# Recognizing a DinB-like protein with a helical minibinder

A phenylalanine sits on a loop of the target, a DinB-like domain-containing protein from Bacteroidota, where its ring meets two helices of a 78-residue minibinder. All structures and effects described here are computed predictions, untested by experiment.

Target sequence: MIREDLRNTIDLWTRDIEELSFEQLCKKPSPNSWSLGQVCMHLIDATHYFLEQAVICSSNNENSNEEMKPNAKIMFVDNEFPNERIEGPPSNSFTLQPKSKEEILSSFAKIKESIVHVERQVSNSTHEGKTKHPGLGYFSATEWLQFAEMHFRHHFRQRDRIMAFLKID

Starting binder: SLEELMEAVAAIFKANDIPTSKYMLYKLARAAQEYMKKNGLSKEEVMEILDEEFKSSRGARIFFGFGDDDDDDDDDDD

Predicted starting complex, target first:
């Protein structure tokens, strides 16, 4: 279920990226905005981080009695990020452009492979550890996986704005 | 100096209460190297920029998907 949803969402991103040239992927709508390539690199890096956290949660029982914050509980029940947090201009100066279109595509493929392994490890584990999300409280292994999928979907509006910019240009 | 940059990034993660990640330490250290070259900045200057980005609520929201907005509490209540 969660594995299948995350994989399907990544496939949607993959199809969009395959239709664009590397020049289009690196084109920024404004100096203070990410290019679509940078959004993809952000998604790749963030998802690797979320998957690492899921593995840690499956490896011990630390913080097992902790919970996510009340506003995070609503988000997970609704199964989506709140709309009022549409990203503004990226403030992360360290989000690099991809080196190539192939870097993005191969990285998405590697994440899909990693999801299979991580979900198997989580399924087979008797551990109930949690790690802290800096703003939302403590997440379990399965909550980190759900968060990763919601995070990909959260960026679809940003993708749509950049795609519209590329066509107008 | 990549190892030194990774140690500096790790210190920033710890200072900002961010769980560590070997993947992210490496990626941010590599990004810092590129940023230093492109902008002619020292290691110390680039690490200050990185630290400021993690301390800002906008930076935390972008990096972690969605951050906590408790810093936006109306302080009208004193």
């Amino acid at each position: 279920m969660i594995r299948e949803d995350l994989r399907n969402t990544i496939d949607l991103w993959t199809r969009d990226i395959e239709e664009l040239s590397f020049e289009q992927l690196c084109k920024k709508p404004s100096p203070n905005s990410w290019s679509l390539g940078q959004v993809c690199m952000h998604l790749i890096d963030a998802t690797h981080y979320f998957l690492e956290q899921a593995v840690i949660c499956s490896s011990n029982n630390e913080n097992s009695n902790e919970e996510m914050k009340p506003n995070a509980k609503i988000m997970f029940v609704d199964n989506e990020f709140p709309n009022e947090r549409i990203e503004g201009p990226p403030s992360n100066s360290f989000t690099l452009q991809p080196k190539s279109k192939e870097e993005i595509l191969s990285s998405f493929a590697k994440i899909k492979e990693s999801i299979v392994h991580v979900e198997r490890q989580v399924s087979n584990s008797t551990h109930e550890g949690k790690t802290k999300h800096p703003g939302l409280g403590y997440f379990s292994a399965t909550e980190w996986l759900q968060f990763a999928e919601m995070h990909f979907r959260h960026h679809f509006r940003q993708r749509d704005r950049i795609m519209a910019f590329l066509k107008i240009d | 100096s990549l190892e030194e940059l990774m140690e500096a990034v790790a210190a920033i993660f710890k200072a900002n209460d961010i769980p560590t990640s070997k993947y992210m330490l490496y990626k941010l250290a590599r990004a810092a190297q590129e940023y230093m070259k492109k902008n002619g900045l020292s290691k110390e200057e680039v690490m200050e920029i990185l630290d400021e980005e993690f301390k800002s609520s906008r930076g935390a929201r972008i990096f972690f998907g969605f951050g906590d907005d408790d810093d936006d509490d109306d302080d009208d209540d004193d």

That phenylalanine, target F94, begins among binder A31, V46, I49, L50 and E53. Elsewhere, binder Y23 and K27 meet target D45, while binder F64 rests against target Y49, H133 and P134. In each round, a script mutates the parent sequence, meaning the best design so far.

## Round 1: I49K+F66Y

With I49K+F66Y applied, predicted binding is enhanced. In the binder's tail loop, Y66 keeps the phenylalanine's contacts with target P82 and L136 and adds M75 and F81. On binder helix 3, K49 only grazes target F94, but binder F63 now meets that ring. Broader aromatic packing may explain the gain, though neither mutation is tested alone. Both carry forward.

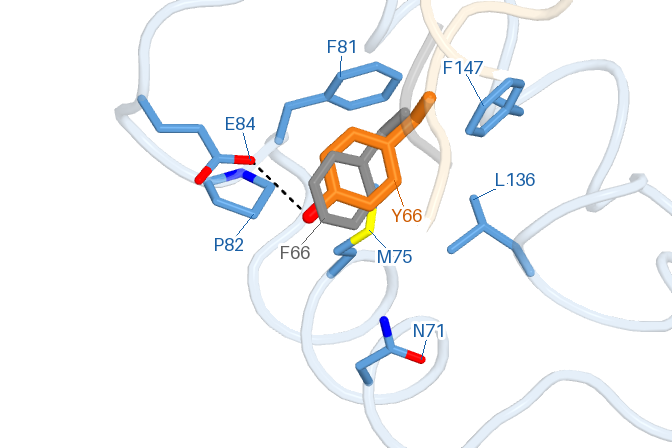
F66Y, with the old side chain gray and the new one orange, is shown with target M75, F81, P82 and L136 in blue. Only one of the repeated predictions is pictured each time, with dashes for its possible hydrogen bonds; some don't hold up in repeat predictions, and the text doesn't count them.

## Round 2: V46F+F64E+G65T

Engineered into the parent sequence, V46F+F64E+G65T greatly loosens modelled binding and is discarded. No reliable bound arrangement emerges, so the new contacts are unknown. Plausibly, glutamate on binder helix 4 cannot replace a ring against target Y49, H133 and P134, while larger side chains at binder positions 46 and 65 could crowd the interface.

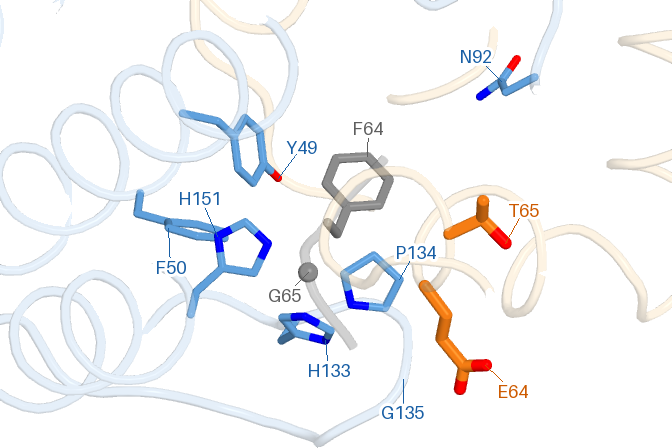
F64E+G65T is laid onto the earlier design's pose beside target Y49, F50, H133 and P134.

## Round 3: Y23R+I62V

The expectation is that Y23R+I62V leaves binding about unchanged. On binder helix 2, R23 trades the tyrosine's hydrogen bond to target D45 for a salt bridge. On helix 4, V62 retains contact with target W34 and the backbone hydrogen bond to H42. Losses elsewhere, including binder M24's contact with target D45, may offset any benefit. The parent sequence stays.

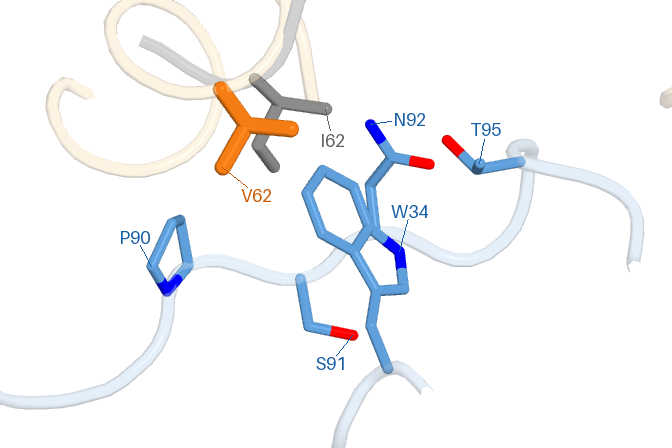
I62V is shown with target W34, P90, S91 and N92.

## Round 4: Y23N+R58I+I62N

With Y23N+R58I+I62N applied, binding is predicted to be reduced. The shorter binder N23 loses the hydrogen bond to target D45, and I58 on helix 4 gives up arginine's packing against target G88 and P89. Binder N62 still meets target W34, but offers that ring a polar amide. Any of these could contribute, and none is kept.

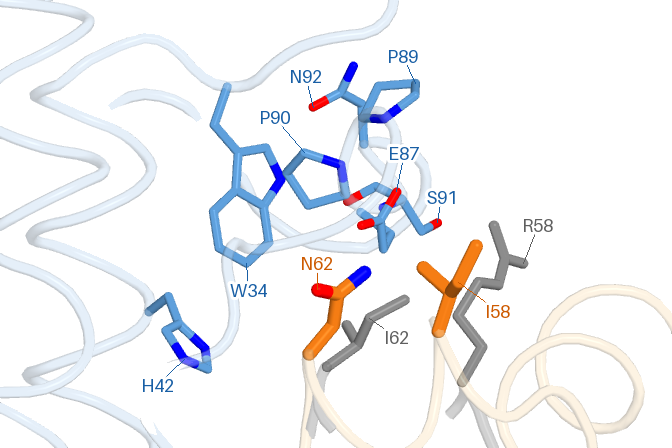
I62N+R58I appears with target W34, H42, E87 and P89.

## Round 5: E7A+K27R+Y66W

Introduced into the parent sequence, E7A+K27R+Y66W roughly preserves computed binding. Binder position 7, on helix 1, has no lasting target contact either way, and R27 maintains lysine's salt bridge to target D45. Binder W66 meets target M75, F81 and L136 but loses P82, so the larger ring offers no evident advantage. The set is dropped.

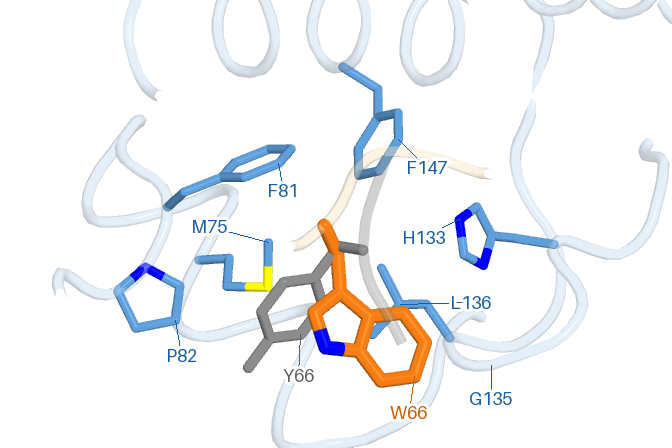
Y66W is shown with target M75, F81, P82 and L136.

## Round 6: K27R+R58Y

The prediction is that K27R+R58Y leaves binding much as it was. Binder R27 again pairs with target D45. Binder Y58 keeps the contacts with target G88 and P89 and adds E87, suggesting that a ring can lie along this loop much as arginine does. Neither mutation is adopted.

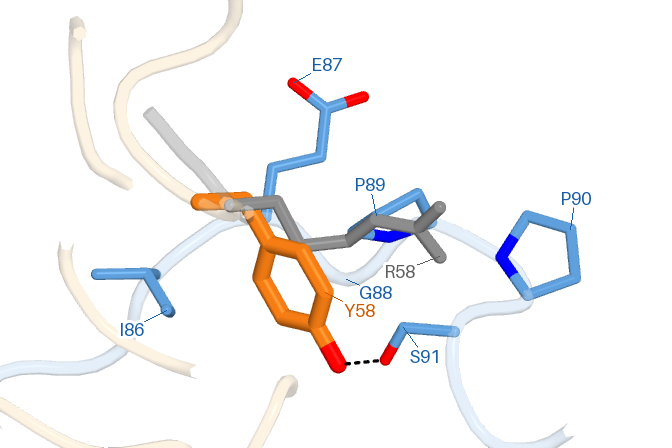
R58Y appears with target E87, G88 and P89.

## Round 7: P19N+A60I+D75S

With P19N+A60I+D75S in place, modelled binding is enhanced. Unlike proline, binder loop residue N19 can donate hydrogen bonds, and it bonds to target Q53 and the backbone of K132 while keeping its backbone bond to Y49. On helix 4, I60 reaches target P134, where alanine had no steady contact. Binder position 75 remains unengaged in the tail, so the other two are the likelier contributors. All three carry forward.

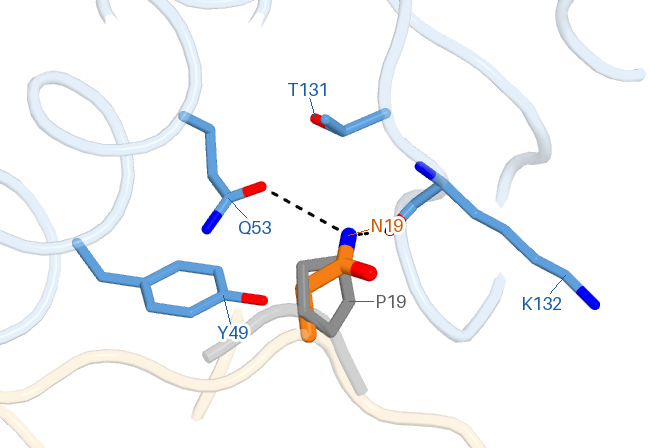
P19N is shown with target Y49, Q53, T131 and K132.

## Round 8: Y23N+L50A+F63V

Built into the parent sequence, Y23N+L50A+F63V sharply loosens predicted binding and is rejected. The binder cannot be placed with confidence. In the parent, L50 and F63 both lie against target F94, and Y23 bonds to target D45, so shortening all three probably undermines both patches at once.

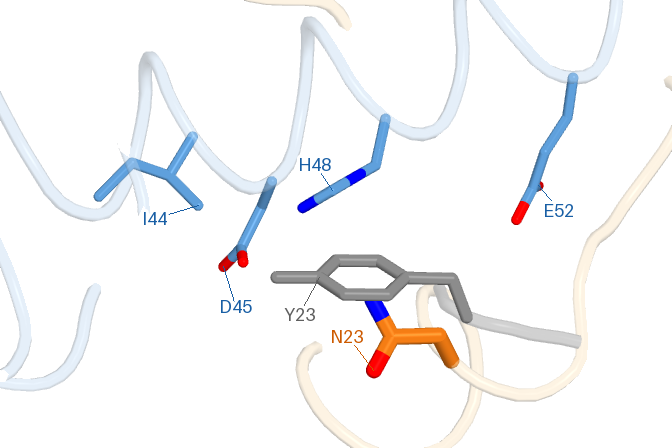
Y23N appears with target D45, H48 and E52.

## Round 9: Y23R+K27R+I62V

The expectation is that Y23R+K27R+I62V strengthens binding. Binder R23 and R27, a helical turn apart, both form salt bridges with target D45. Binder V62 stays against target W34, and binder Y66 gains a backbone hydrogen bond to target H133 and contact with L136. Each mutation has appeared in a neutral round, so the benefit may depend on their combination or on the changes from round 7. All three join the parent sequence.

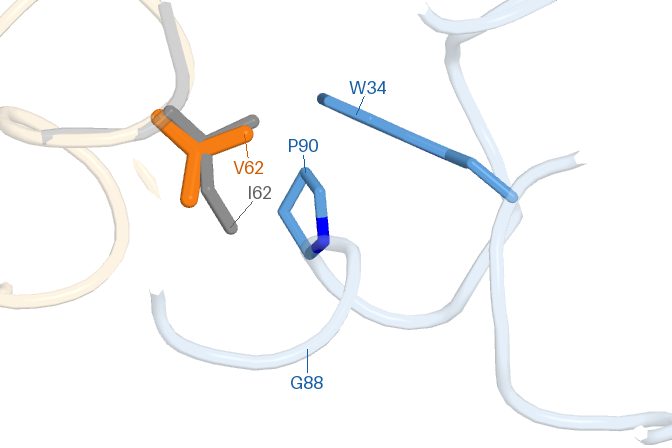
I62V is shown with target W34, G88 and P90.

## Round 10: R30E+A31G+N39K

With R30E+A31G+N39K applied to helix 2, computed binding is reduced. Binder E30 removes a positive charge near target K99 and touches L96, while position 39 stays unengaged. However, G31 largely loses alanine's contacts with target F94 and L96, and glycine tends to destabilize helices, which may outweigh the charge relief. The binder shifts, losing the bond from its V62 backbone to target H42. The parent sequence stands.

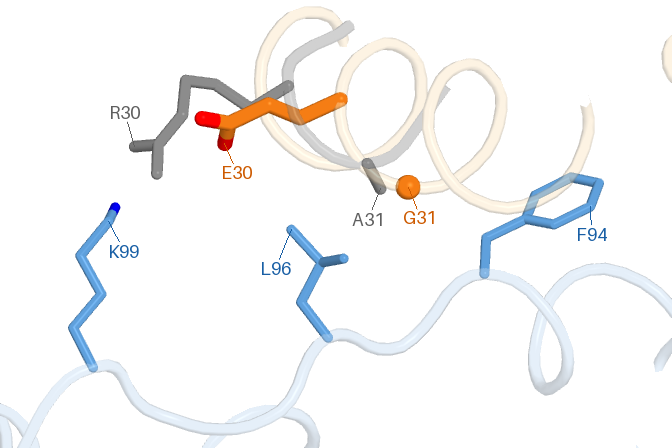
A31G+R30E appears with target F94, L96 and K99.

## Round 11: K49I+F63V+F64R

Engineered into the parent sequence, K49I+F63V+F64R greatly loosens modelled binding and is discarded. Binder position 49 contacts target F94 before and after, but V63 loses that ring. Binder R64 leaves the target's Y49, H133 and P134 patch and merely brushes H42 and H151 as the complex rearranges. Removing neighboring aromatic anchors is the likely cost.

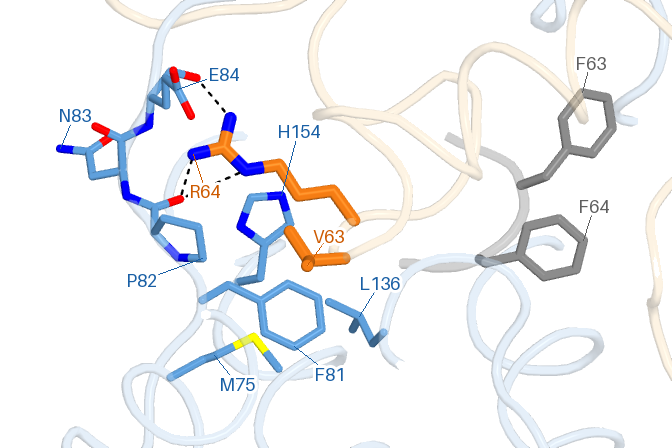
F64R+F63V is shown with the old binder laid onto the new pose, near target M75, F81, E84 and L136.

## Round 12: S21N+A32F+D68E

The prediction is that S21N+A32F+D68E weakens binding severely. Binder loop residue N21 keeps the hydrogen bond to target E52, whereas tail residue E68 loses the one to target N71. On helix 2, F32 presses against target F94, which alanine only skimmed. The binder moves and its V46 and L50 lose that ring, suggesting overcrowding. Nothing is retained.

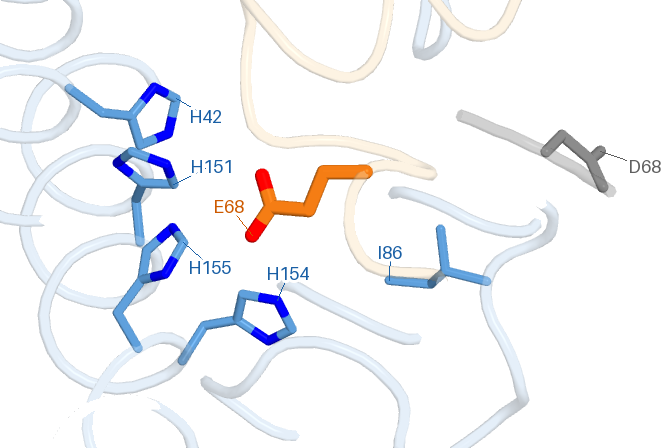
D68E is shown with the old binder laid onto the new pose, near target H42, I86 and H154.

## Round 13: V46A+D68S

With V46A+D68S applied, predicted binding is roughly maintained. Binder A46 scarcely reaches target F94, but binder Y35 now contacts it, perhaps compensating. Binder S68 gives up the hydrogen bond to target N71, which therefore seems dispensable. The parent sequence is unchanged.

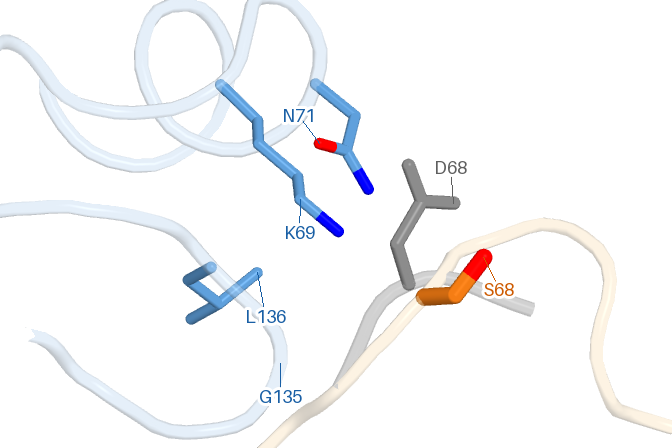
D68S appears with target K69, N71 and G135.

## Round 14: I18Y+R27H+D68L

Introduced into the parent sequence, I18Y+R27H+D68L sharply loosens computed binding and is dropped. Binder H27, probably uncharged, has a hydrogen bond to target D45 in place of the salt bridge. Binder loop residue Y18 keeps contact with target P134, but binder I60 loses it. Binder L68 forfeits the bond to target N71, a loss tolerated with serine, so the other mutations or leucine's hydrophobicity are more plausible causes.

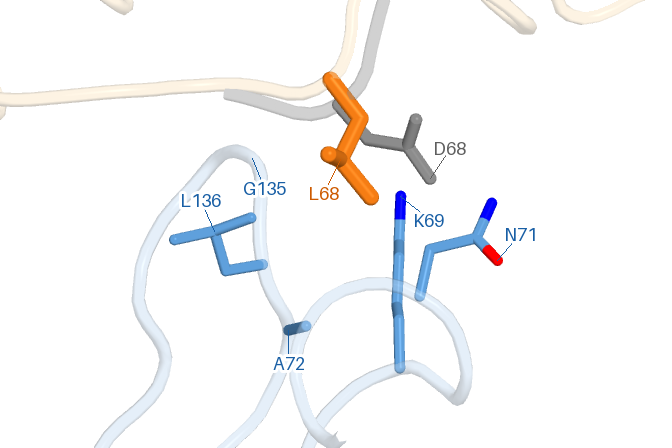
D68L is shown with target N71, G135 and L136.

## Round 15: K49M+F64L+G67Y

The expectation is that K49M+F64L+G67Y greatly weakens binding. Binder M49 still meets target F94. Binder L64 touches target Y49, H133 and P134, but the binder shifts, and both L64 and Y66 lose their backbone bonds to that histidine. Binder Y67 finds target I86. Loss of either the flat ring or the flexible loop glycine could misalign this segment. The set is rejected.

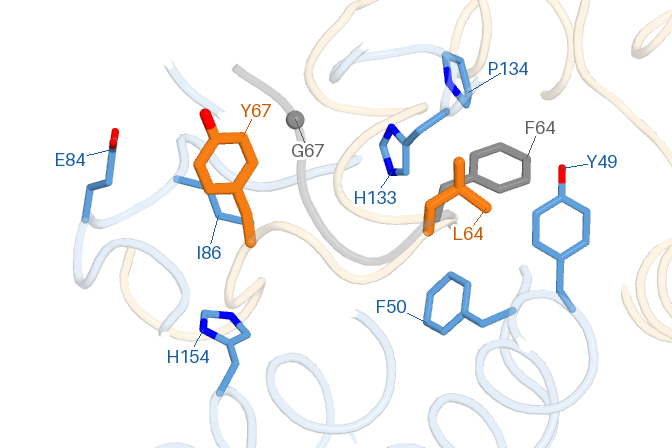
F64L+G67Y appears with target Y49, I86, H133 and P134.

## The resulting design

The best design comes from round 9 and carries P19N+Y23R+K27R+I49K+A60I+I62V+F66Y+D75S. It is predicted to bind far better than the start, with a confidently modelled interface.

Final binder: SLEELMEAVAAIFKANDINTSKRMLYRLARAAQEYMKKNGLSKEEVMEKLDEEFKSSRGIRVFFGYGDDDDDDDSDDD

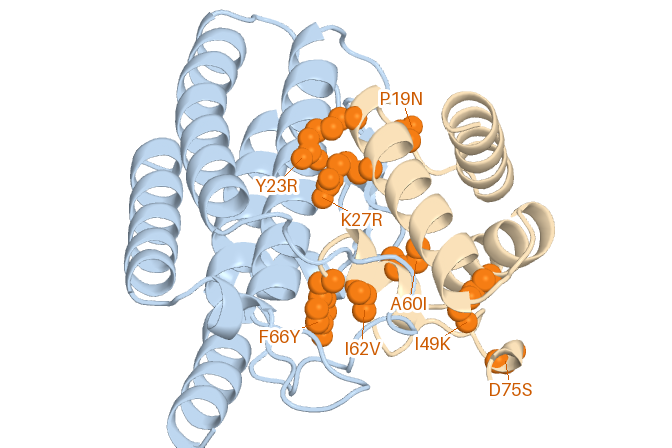
The whole final complex shows the target in pale blue and the binder in pale orange, with side chains that differ from the start as orange spheres.

## What this target asks of a binder

Because the mutations come in groups, preferences at single positions are inferences. The predictions favor a fitted, mostly nonpolar cradle for target F94, built from a small A31 together with L50 and F63. Binder positions 46 and 49 appear more tolerant.

They also favor aromatic residues at binder position 64, where phenylalanine meets target Y49, H133 and P134, and at 66, where tyrosine covers target M75, F81, P82 and L136. Branched nonpolar side chains suit binder positions 60 and 62, facing target P134 and W34 respectively. The preferred polar partners are arginines at binder 23 and 27 for target D45, and asparagine at binder 19 for target Q53.

The binder changes to avoid are those that accompany weaker predicted binding, chiefly removing the ring at 63 or 64, placing asparagine at 23 or histidine at 27, shrinking 31 or 50, and adding bulk at 32, 46 or the loop glycines 65 and 67.